Designing a nanobody against a Paenibacillus IS3 family transposase

A tryptophan sits midway along a short loop in the target, an IS3 family transposase from Paenibacillus (the sequence may be just one domain). This loop and the nearby helices form the site approached by the binder, a 125-residue nanobody. All structures and binding outcomes here are computational estimates, and none has been measured.

Target: MKRKSLERDAPAKKLTLRAYRRYEGKYGYRQLQLFLQQDDGVWMNHKKVLRLMQELGIQSRVRWKRRY

Starting binder: QVQLVESGGGSVQAGGSLRLSCAASGYTDSLGFMGWFRQAPGKEREGVAALDTGDGTTYYADSVKGRFTVSLDNAKNTVYLQMNSLKPEDTALYYCAANRKDNGGYMTLDNVDYWGQGTQVTVSA

Folding the sequences together gives this model.
């Protein structure tokens, strides 16, 4: 099967993953949107951040605070 | 192709206002982000404000929040930057920028598809 050698979203995925890891996976796509702007100078729609997180197989751990 | 033409630059005193315009022509239906960057002498180009044409979401640099407003007139394919309460540190060459819809739905300095030629804004004390 032929792979896309020039994936259009590769730079955005790297930035999204870096932001996610910088904050230890604690935050979801809305907070990552703000951190991308704050930390990296990137303006990205929150829907795209969500899609990239899904493609990367990462998700927020914000539910750690839920009761049993 | 898309061409971007800025206008509305000029000189004002601190506290004044200007409205920049950026008229887009060509294959404008392909545009998904439109916005503004600026570059002061001796500094790197930086993002000022942008608008996602899909849902109208706006973005602002912290230094301009509350003072600048980006907007779009779809009928004219023109993005505006209303600049109020101008400060000397806003002095810069202001560039219109646009990205195609298929360029991922984000904007940063490194992924702009089309640039305008720039319009000078000078704010004196």
């Amino acid at each position: 099967m032929k792979r896309k050698s020039l994936e259009r979203d590769a730079p955005a995925k790297k930035l999204t993953l870096r932001a996610y890891r910088r904050y230890e996976g604690k935050y979801g796509y809305r907070q990552l949107q703000l951190f991308l702007q704050q930390d990296d100078g990137v303006w990205m729609n929150h829907k795209k951040v969500l899609r990239l997180m899904q493609e990367l197989g990462i998700q927020s751990r914000v539910r750690w605070k839920r009761r049993y | 192709q898309v061409q971007l033409v800025e206008s509305g630059g000029g000189s004002v005193q601190a506290g004044g206002s200007l409205r920049l315009s950026c008229a887009a022509s060509g294959y404008t239906d392909s545009l998904g982000f439109m916005g503004w960057f600026r570059q002061a002498p001796g500094k790197e180009r930086e993002g000022v404000a942008a608008l996602d044409t899909g849902d109208g979401t706006t973005y602002y640099a912290d230094s301009v929040k509350g003072r600048f407003t980006v907007s779009l007139d779809n009928a004219k394919n023109t993005v505006y930057l209303q600049m109020n309460s101008l400060k000397p540190e806003d002095t810069a060459l202001y560039y219109c920028a646009a990205n195609r819809k298929d360029n991922g739905g984000y904007m940063t300095l490194d992924n702009v598809d089309y640039w305008g030629q720039g319009t000078q804004v000078t704010v004196s004390a």

Numbering runs sequentially along each chain, without an antibody scheme. The target loop spans Gly41 to Asn45, with Trp43 at its centre. In the binder's CDR2, Ala50 and Tyr59 lie against that tryptophan, while Asp52 and Asp55 hydrogen-bond to target Asn45. In CDR3, binder residues 104 to 108 run alongside the loop. Each mutant is compared with the baseline, the best design so far.

1. Binder Phe33, in CDR1, changes to Leu, and the mutant is about level with the baseline by the score. The phenylalanine only grazes target Trp43 and Asn45, and leucine still brushes Trp43. Elsewhere, binder Phe37 gains contact with Trp43 and binder Asp55 forms a salt bridge with target Lys47, while binder Thr108 loses its hydrogen bond to the target Gly41 backbone. The ring at 33 seems to contribute little, and the baseline stays.

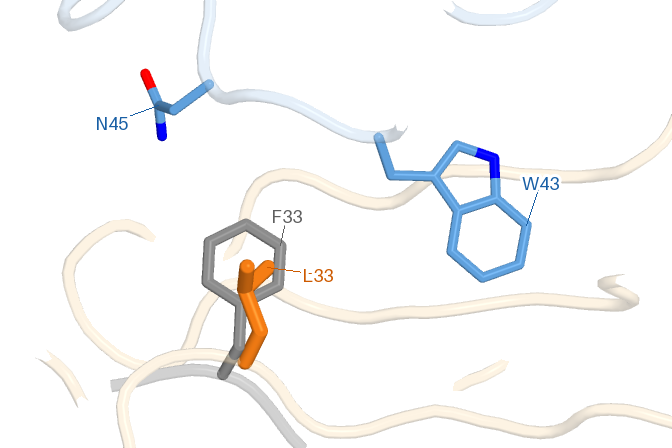
Phe33 to Leu beside target Trp43 and Asn45, with the old side chain gray, the new one orange and target residues blue. Here and below, any dashes link polar atoms that lie close in one sampled model; the description keeps to bonds found in a majority of the models.

2. Mutating Tyr106 to Leu in the binder's CDR3 gives a far inferior score. The tyrosine rests against target Ala12, Val42, Met44 and Lys48, bridging the loop and the helices. With leucine, the binder has no reliably predicted position on the target. Hydrophobicity alone apparently cannot replace a broad, flat ring.

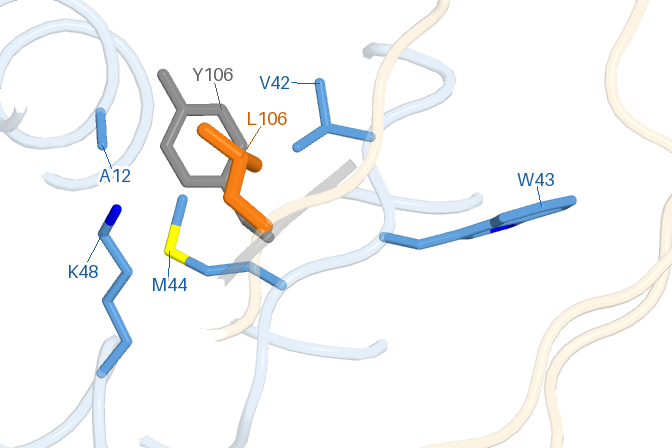
Tyr106 to Leu, with target Ala12, Val42, Trp43, Met44 and Lys48.

3. Binder Tyr106 to Val is also far inferior by the score. The complex is too uncertain to read new contacts from it. Valine is short and branches close to the backbone, so it probably cannot span the surface that tyrosine covers.

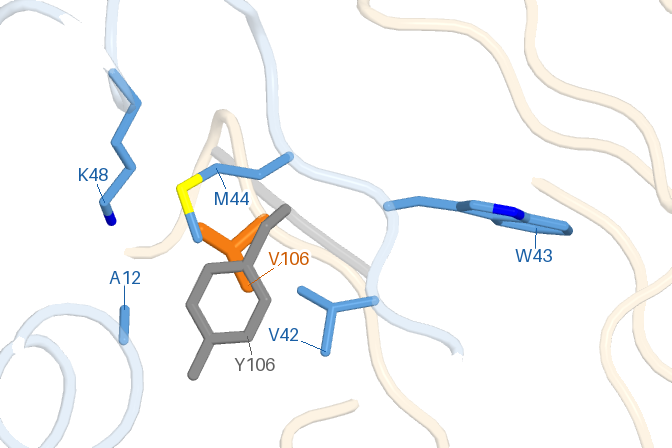
Tyr106 to Val, shown against target Ala12, Val42, Trp43, Met44 and Lys48.

4. Two CDR2 mutations come together, Ala50 to Val and Asp52 to Gln, and the score rates the pair inferior. In the baseline, Ala50 touches target Trp43 and Asp52 hydrogen-bonds to target Asn45. The mutant yields no dependable arrangement. Valine might crowd the tryptophan, or the longer, neutral glutamine might misplace the hydrogen bond, but the two effects cannot be separated.

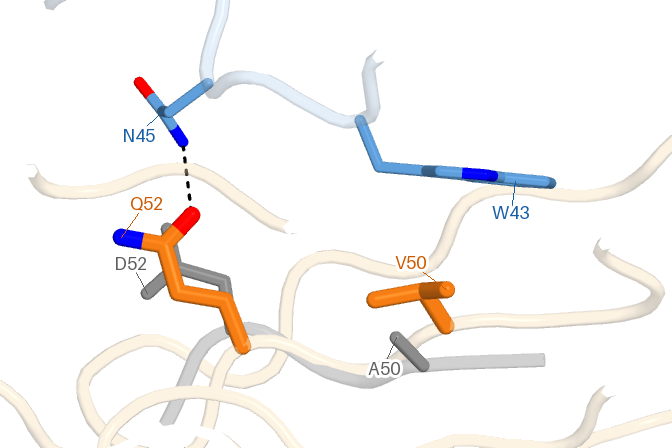
Ala50 to Val and Asp52 to Gln, near target Trp43 and Asn45.

5. With binder Tyr106 changed to Asp, the design is inferior by the score. Its placement on the target is again unsettled. A small carboxylate is costly to strip of water and seems a poor partner for target Ala12, Val42 and Met44, even with Lys48 nearby.

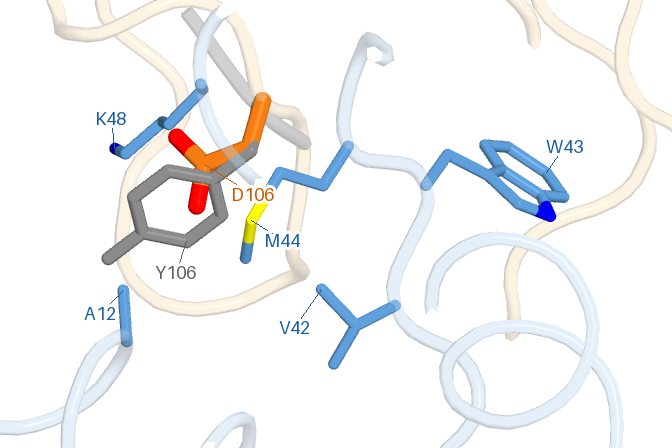
Tyr106 to Asp amid target Ala12, Val42, Trp43, Met44 and Lys48.

6. Binder Tyr106 to Gln proves far inferior. No trustworthy complex emerges. Glutamine has more reach than aspartate and no charge, but its flexible, polar side chain presumably offers too little surface to the tyrosine's mostly nonpolar neighbours.

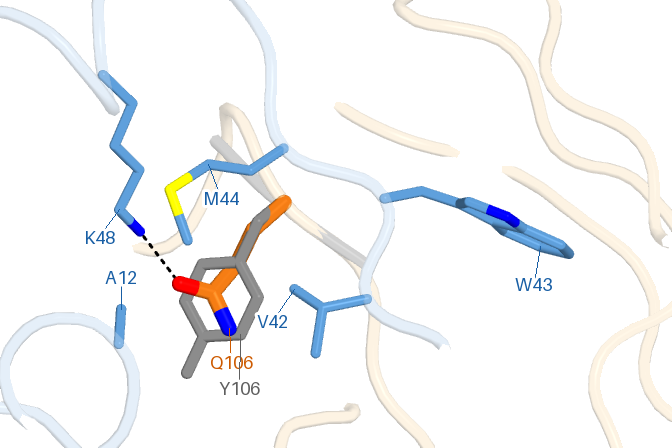
Tyr106 to Gln, with target Ala12, Val42, Trp43, Met44 and Lys48 around it.

7. For binder Tyr106 to His, the score is inferior to the baseline's. Histidine keeps an aromatic ring, though a smaller and more polar one, and the binding geometry remains uncertain. The substitutions so far suggest that this patch needs both size and a nonpolar face. Contacts do not explain why histidine and aspartate lose less than the others.

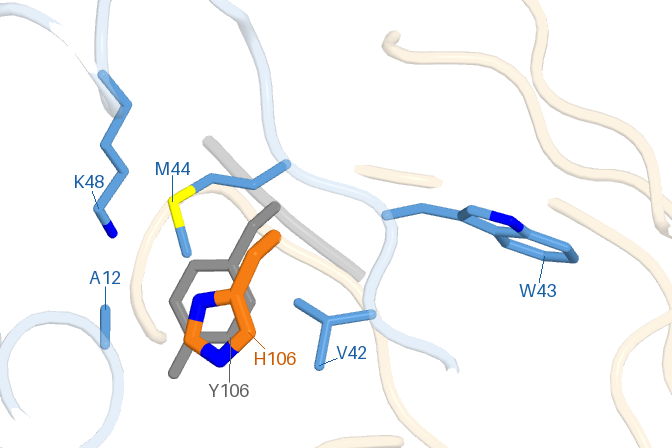
Tyr106 to His, drawn with target Ala12, Val42, Trp43, Met44 and Lys48.

8. The binder takes Asp29 to Ser in CDR1 and Met107 to Phe in CDR3, and this mutant is superior by the score. Residue 29 has no consistent target contact in either form. Phe107 keeps methionine's backbone-to-backbone hydrogen bond with target Trp43 and adds packing against that residue. Contact between two aromatic side chains is a plausible source of the gain, although neither mutation is tested alone. Both enter the new baseline.

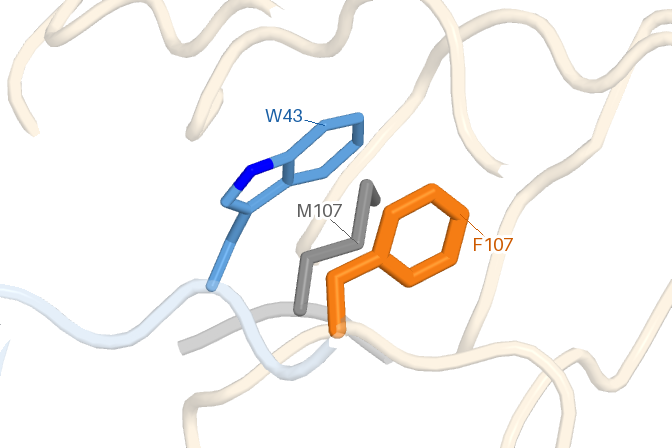
Met107 to Phe next to target Trp43.

9. Replacing Gly104 with Trp in the binder's CDR3 makes the design inferior. Both residues form a backbone hydrogen bond to target Lys48, and the large ring gains no packing. The contacts leave the loss unexplained, though glycine may allow a loop shape that other residues strain to adopt.

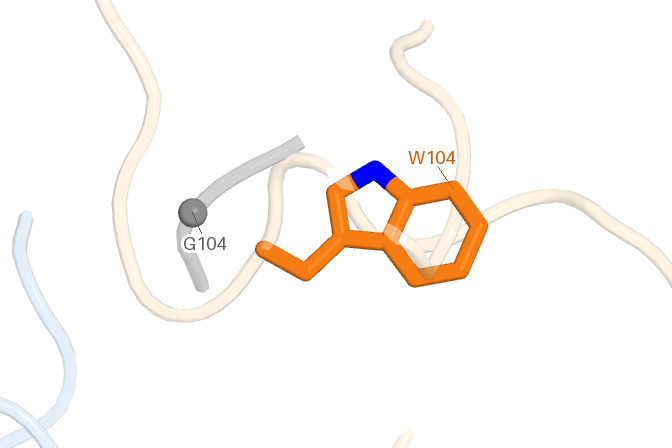
Gly104 to Trp, with the old binder laid onto the new pose and no target residue close enough to draw.

10. Binder Gly104 to Arg, combined with Tyr106 to His, is far inferior by the score. In the present baseline, Gly104 hydrogen-bonds to target Lys48, and Tyr106 covers target Pro11, Ala12, Leu15, Val42 and Met44. The mutant cannot be placed with confidence. Histidine was already unfavorable in an earlier baseline, and arginine may add repulsion near Lys48, but its share is unknown.

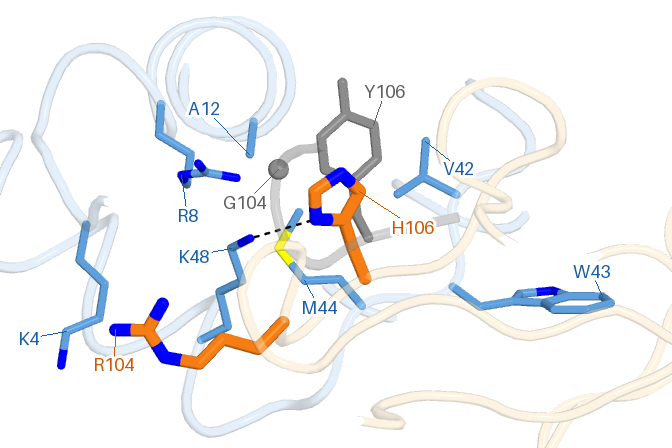
Gly104 to Arg and Tyr106 to His, with target residues including Arg8, Ala12, Val42, Met44 and Lys48.

11. Changing binder Tyr106 to Arg and Phe107 to Val together produces a far inferior score. The rings that met the target's nonpolar patch and Trp43 are both gone, and the predicted docking is unreliable. A charge on that patch or a shorter side chain at 107 could each be responsible.

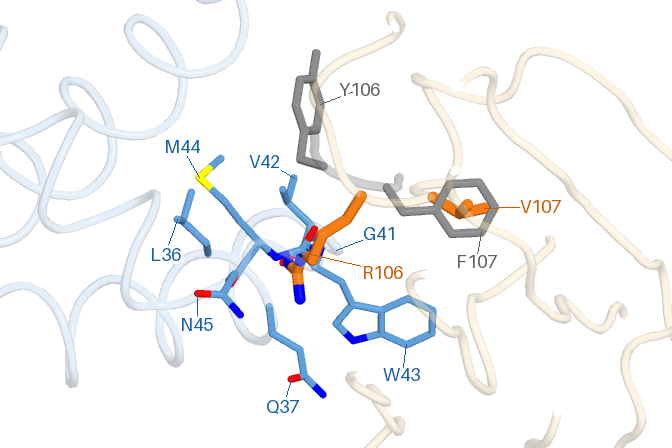
Tyr106 to Arg and Phe107 to Val, laid onto the earlier design's pose beside target residues including Val42, Trp43 and Met44.

12. Binder Thr108 to Ser, in CDR3, comes out superior by the score. Threonine touches target Val42 and hydrogen-bonds to the backbone of target Gly41; serine keeps only the Val42 contact. Losing a bond does not account for a gain, but removing the methyl group may ease the fit between the loops. Ser108 joins the baseline.

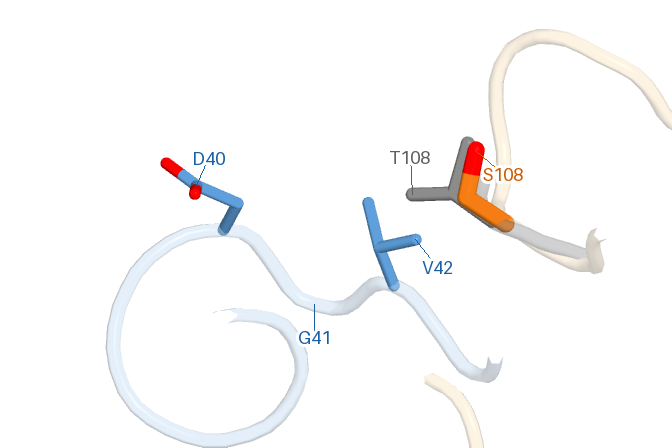
Thr108 to Ser alongside target Asp40, Gly41 and Val42.

13. Binder Tyr59 to Phe removes a hydroxyl from CDR2, and the score is superior. Tyrosine packs against target Trp43 and Met44 and hydrogen-bonds to the Asn45 backbone. Phenylalanine gives up that bond and packs against all three. Meanwhile, binder Asp52 regains a hydrogen bond to Asn45 that had lapsed, binder Thr57 adds another, and binder Asp55 forms a salt bridge with target Lys47. Dropping the hydroxyl may let these polar neighbours settle more favorably. Phe59 is carried forward.

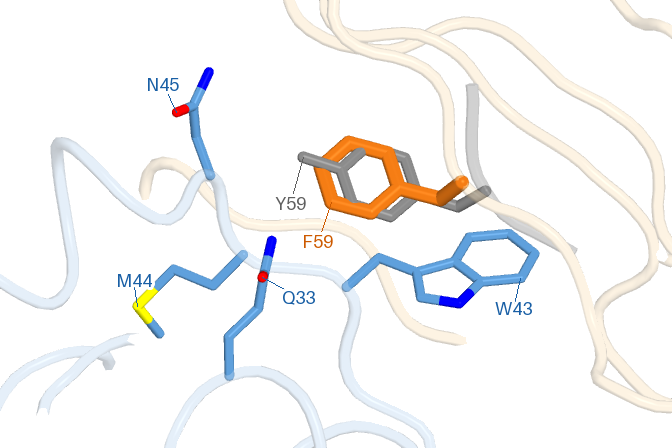
Tyr59 to Phe, with target Gln33, Trp43, Met44 and Asn45.

14. Binder Phe59 to Leu leaves the score essentially unchanged. Leucine keeps target Trp43 but trades Met44 and Asn45 for Gln33. Binder Thr57 now packs on Asn45 and binder Ala61 on Trp43, while binder Phe107 loses its Trp43 packing. Position 59 seems to accept a sizeable nonpolar side chain with or without a ring. The baseline retains Phe59.

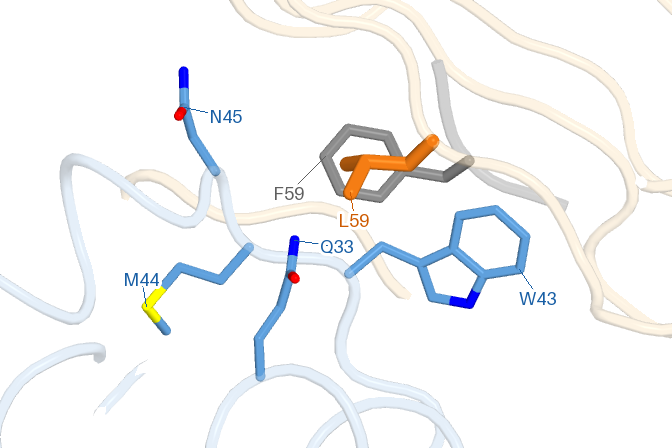
Phe59 to Leu near target Gln33, Trp43, Met44 and Asn45.

15. The mutation of binder Phe107 to Lys is far inferior by the score. Lysine could in principle keep the backbone bond to target Trp43, yet no convincing complex is predicted. Since both methionine and phenylalanine support one, the likely problem is a charged tip where a nonpolar group belongs.

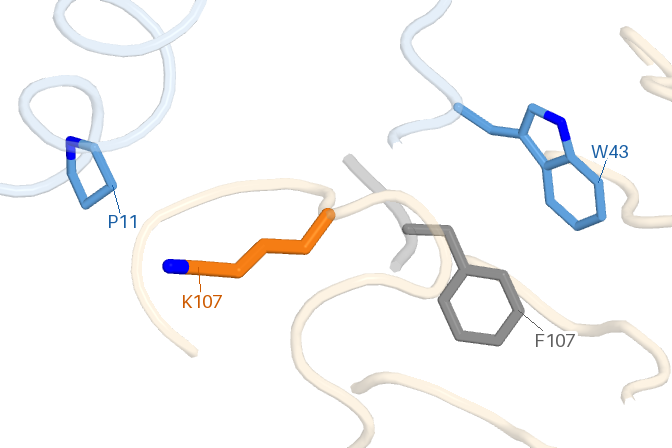
Phe107 to Lys, laid onto the earlier design's pose, with target Pro11 and Trp43.

16. With binder Gly104 mutated to Pro, the score is far inferior. Glycine in this baseline only skims target Arg8, Ala12 and Lys48, whereas proline packs against target Pro11 and makes a backbone hydrogen bond to Lys48. These added contacts do not explain the decline. As with tryptophan, the cost may lie in restricting the CDR3 backbone.

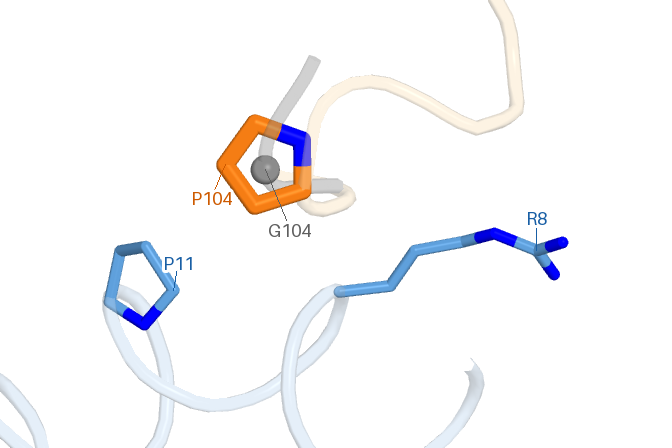
Gly104 to Pro beside target Arg8 and Pro11.

17. Binder Phe59 to Asp yields a far inferior mutant. Aspartate still touches target Trp43 and hydrogen-bonds to target Gln33, but no longer packs on Met44 or Asn45. Binder Asp62 gains a bond to target Gln38, while binder Thr57 loses its bond to Asn45 and binder Phe107 its Trp43 packing. New polar contacts apparently cannot repay the cost of putting a charge in place of nonpolar cover.

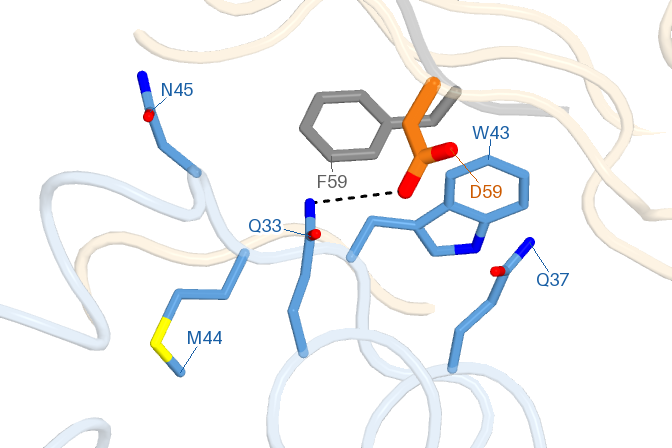
Phe59 to Asp, with target Gln33, Gln37, Trp43, Met44 and Asn45.

The best design overall is mutant 13, which carries Asp29 to Ser, Tyr59 to Phe, Met107 to Phe and Thr108 to Ser. It is far superior to the starting binder by the score, and its interface is predicted with confidence.

Final binder: QVQLVESGGGSVQAGGSLRLSCAASGYTSSLGFMGWFRQAPGKEREGVAALDTGDGTTFYADSVKGRFTVSLDNAKNTVYLQMNSLKPEDTALYYCAANRKDNGGYFSLDNVDYWGQGTQVTVSA

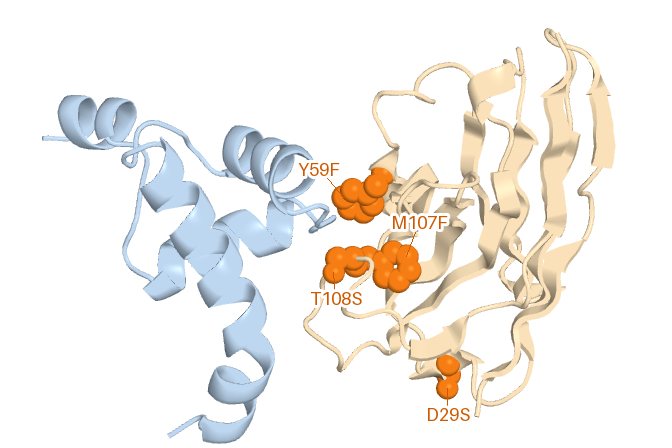
The whole final complex, with the target pale blue, the binder pale orange and side chains that differ from the start as orange spheres.

For this target, the predictions favor nonpolar cover around Trp43, supplied by Ala50, Phe or Leu at 59, and Phe107, which also pairs with the tryptophan's backbone. They favor Tyr106 across the target's Pro11, Ala12, Leu15, Val42 and Met44, with glycine at binder position 104 and a small serine at 108 beside target Val42. Polar contacts complete the modelled interface: binder Asp52, Asp55 and Thr57 bond to target Asn45, Asp55 pairs with target Lys47, and the backbone of framework Tyr60 bonds to target Gln37. They disfavor smaller or more polar replacements for Tyr106, aspartate at 59, lysine at 107, bulk or rigidity at 104, and enlarging positions 50 and 52 together.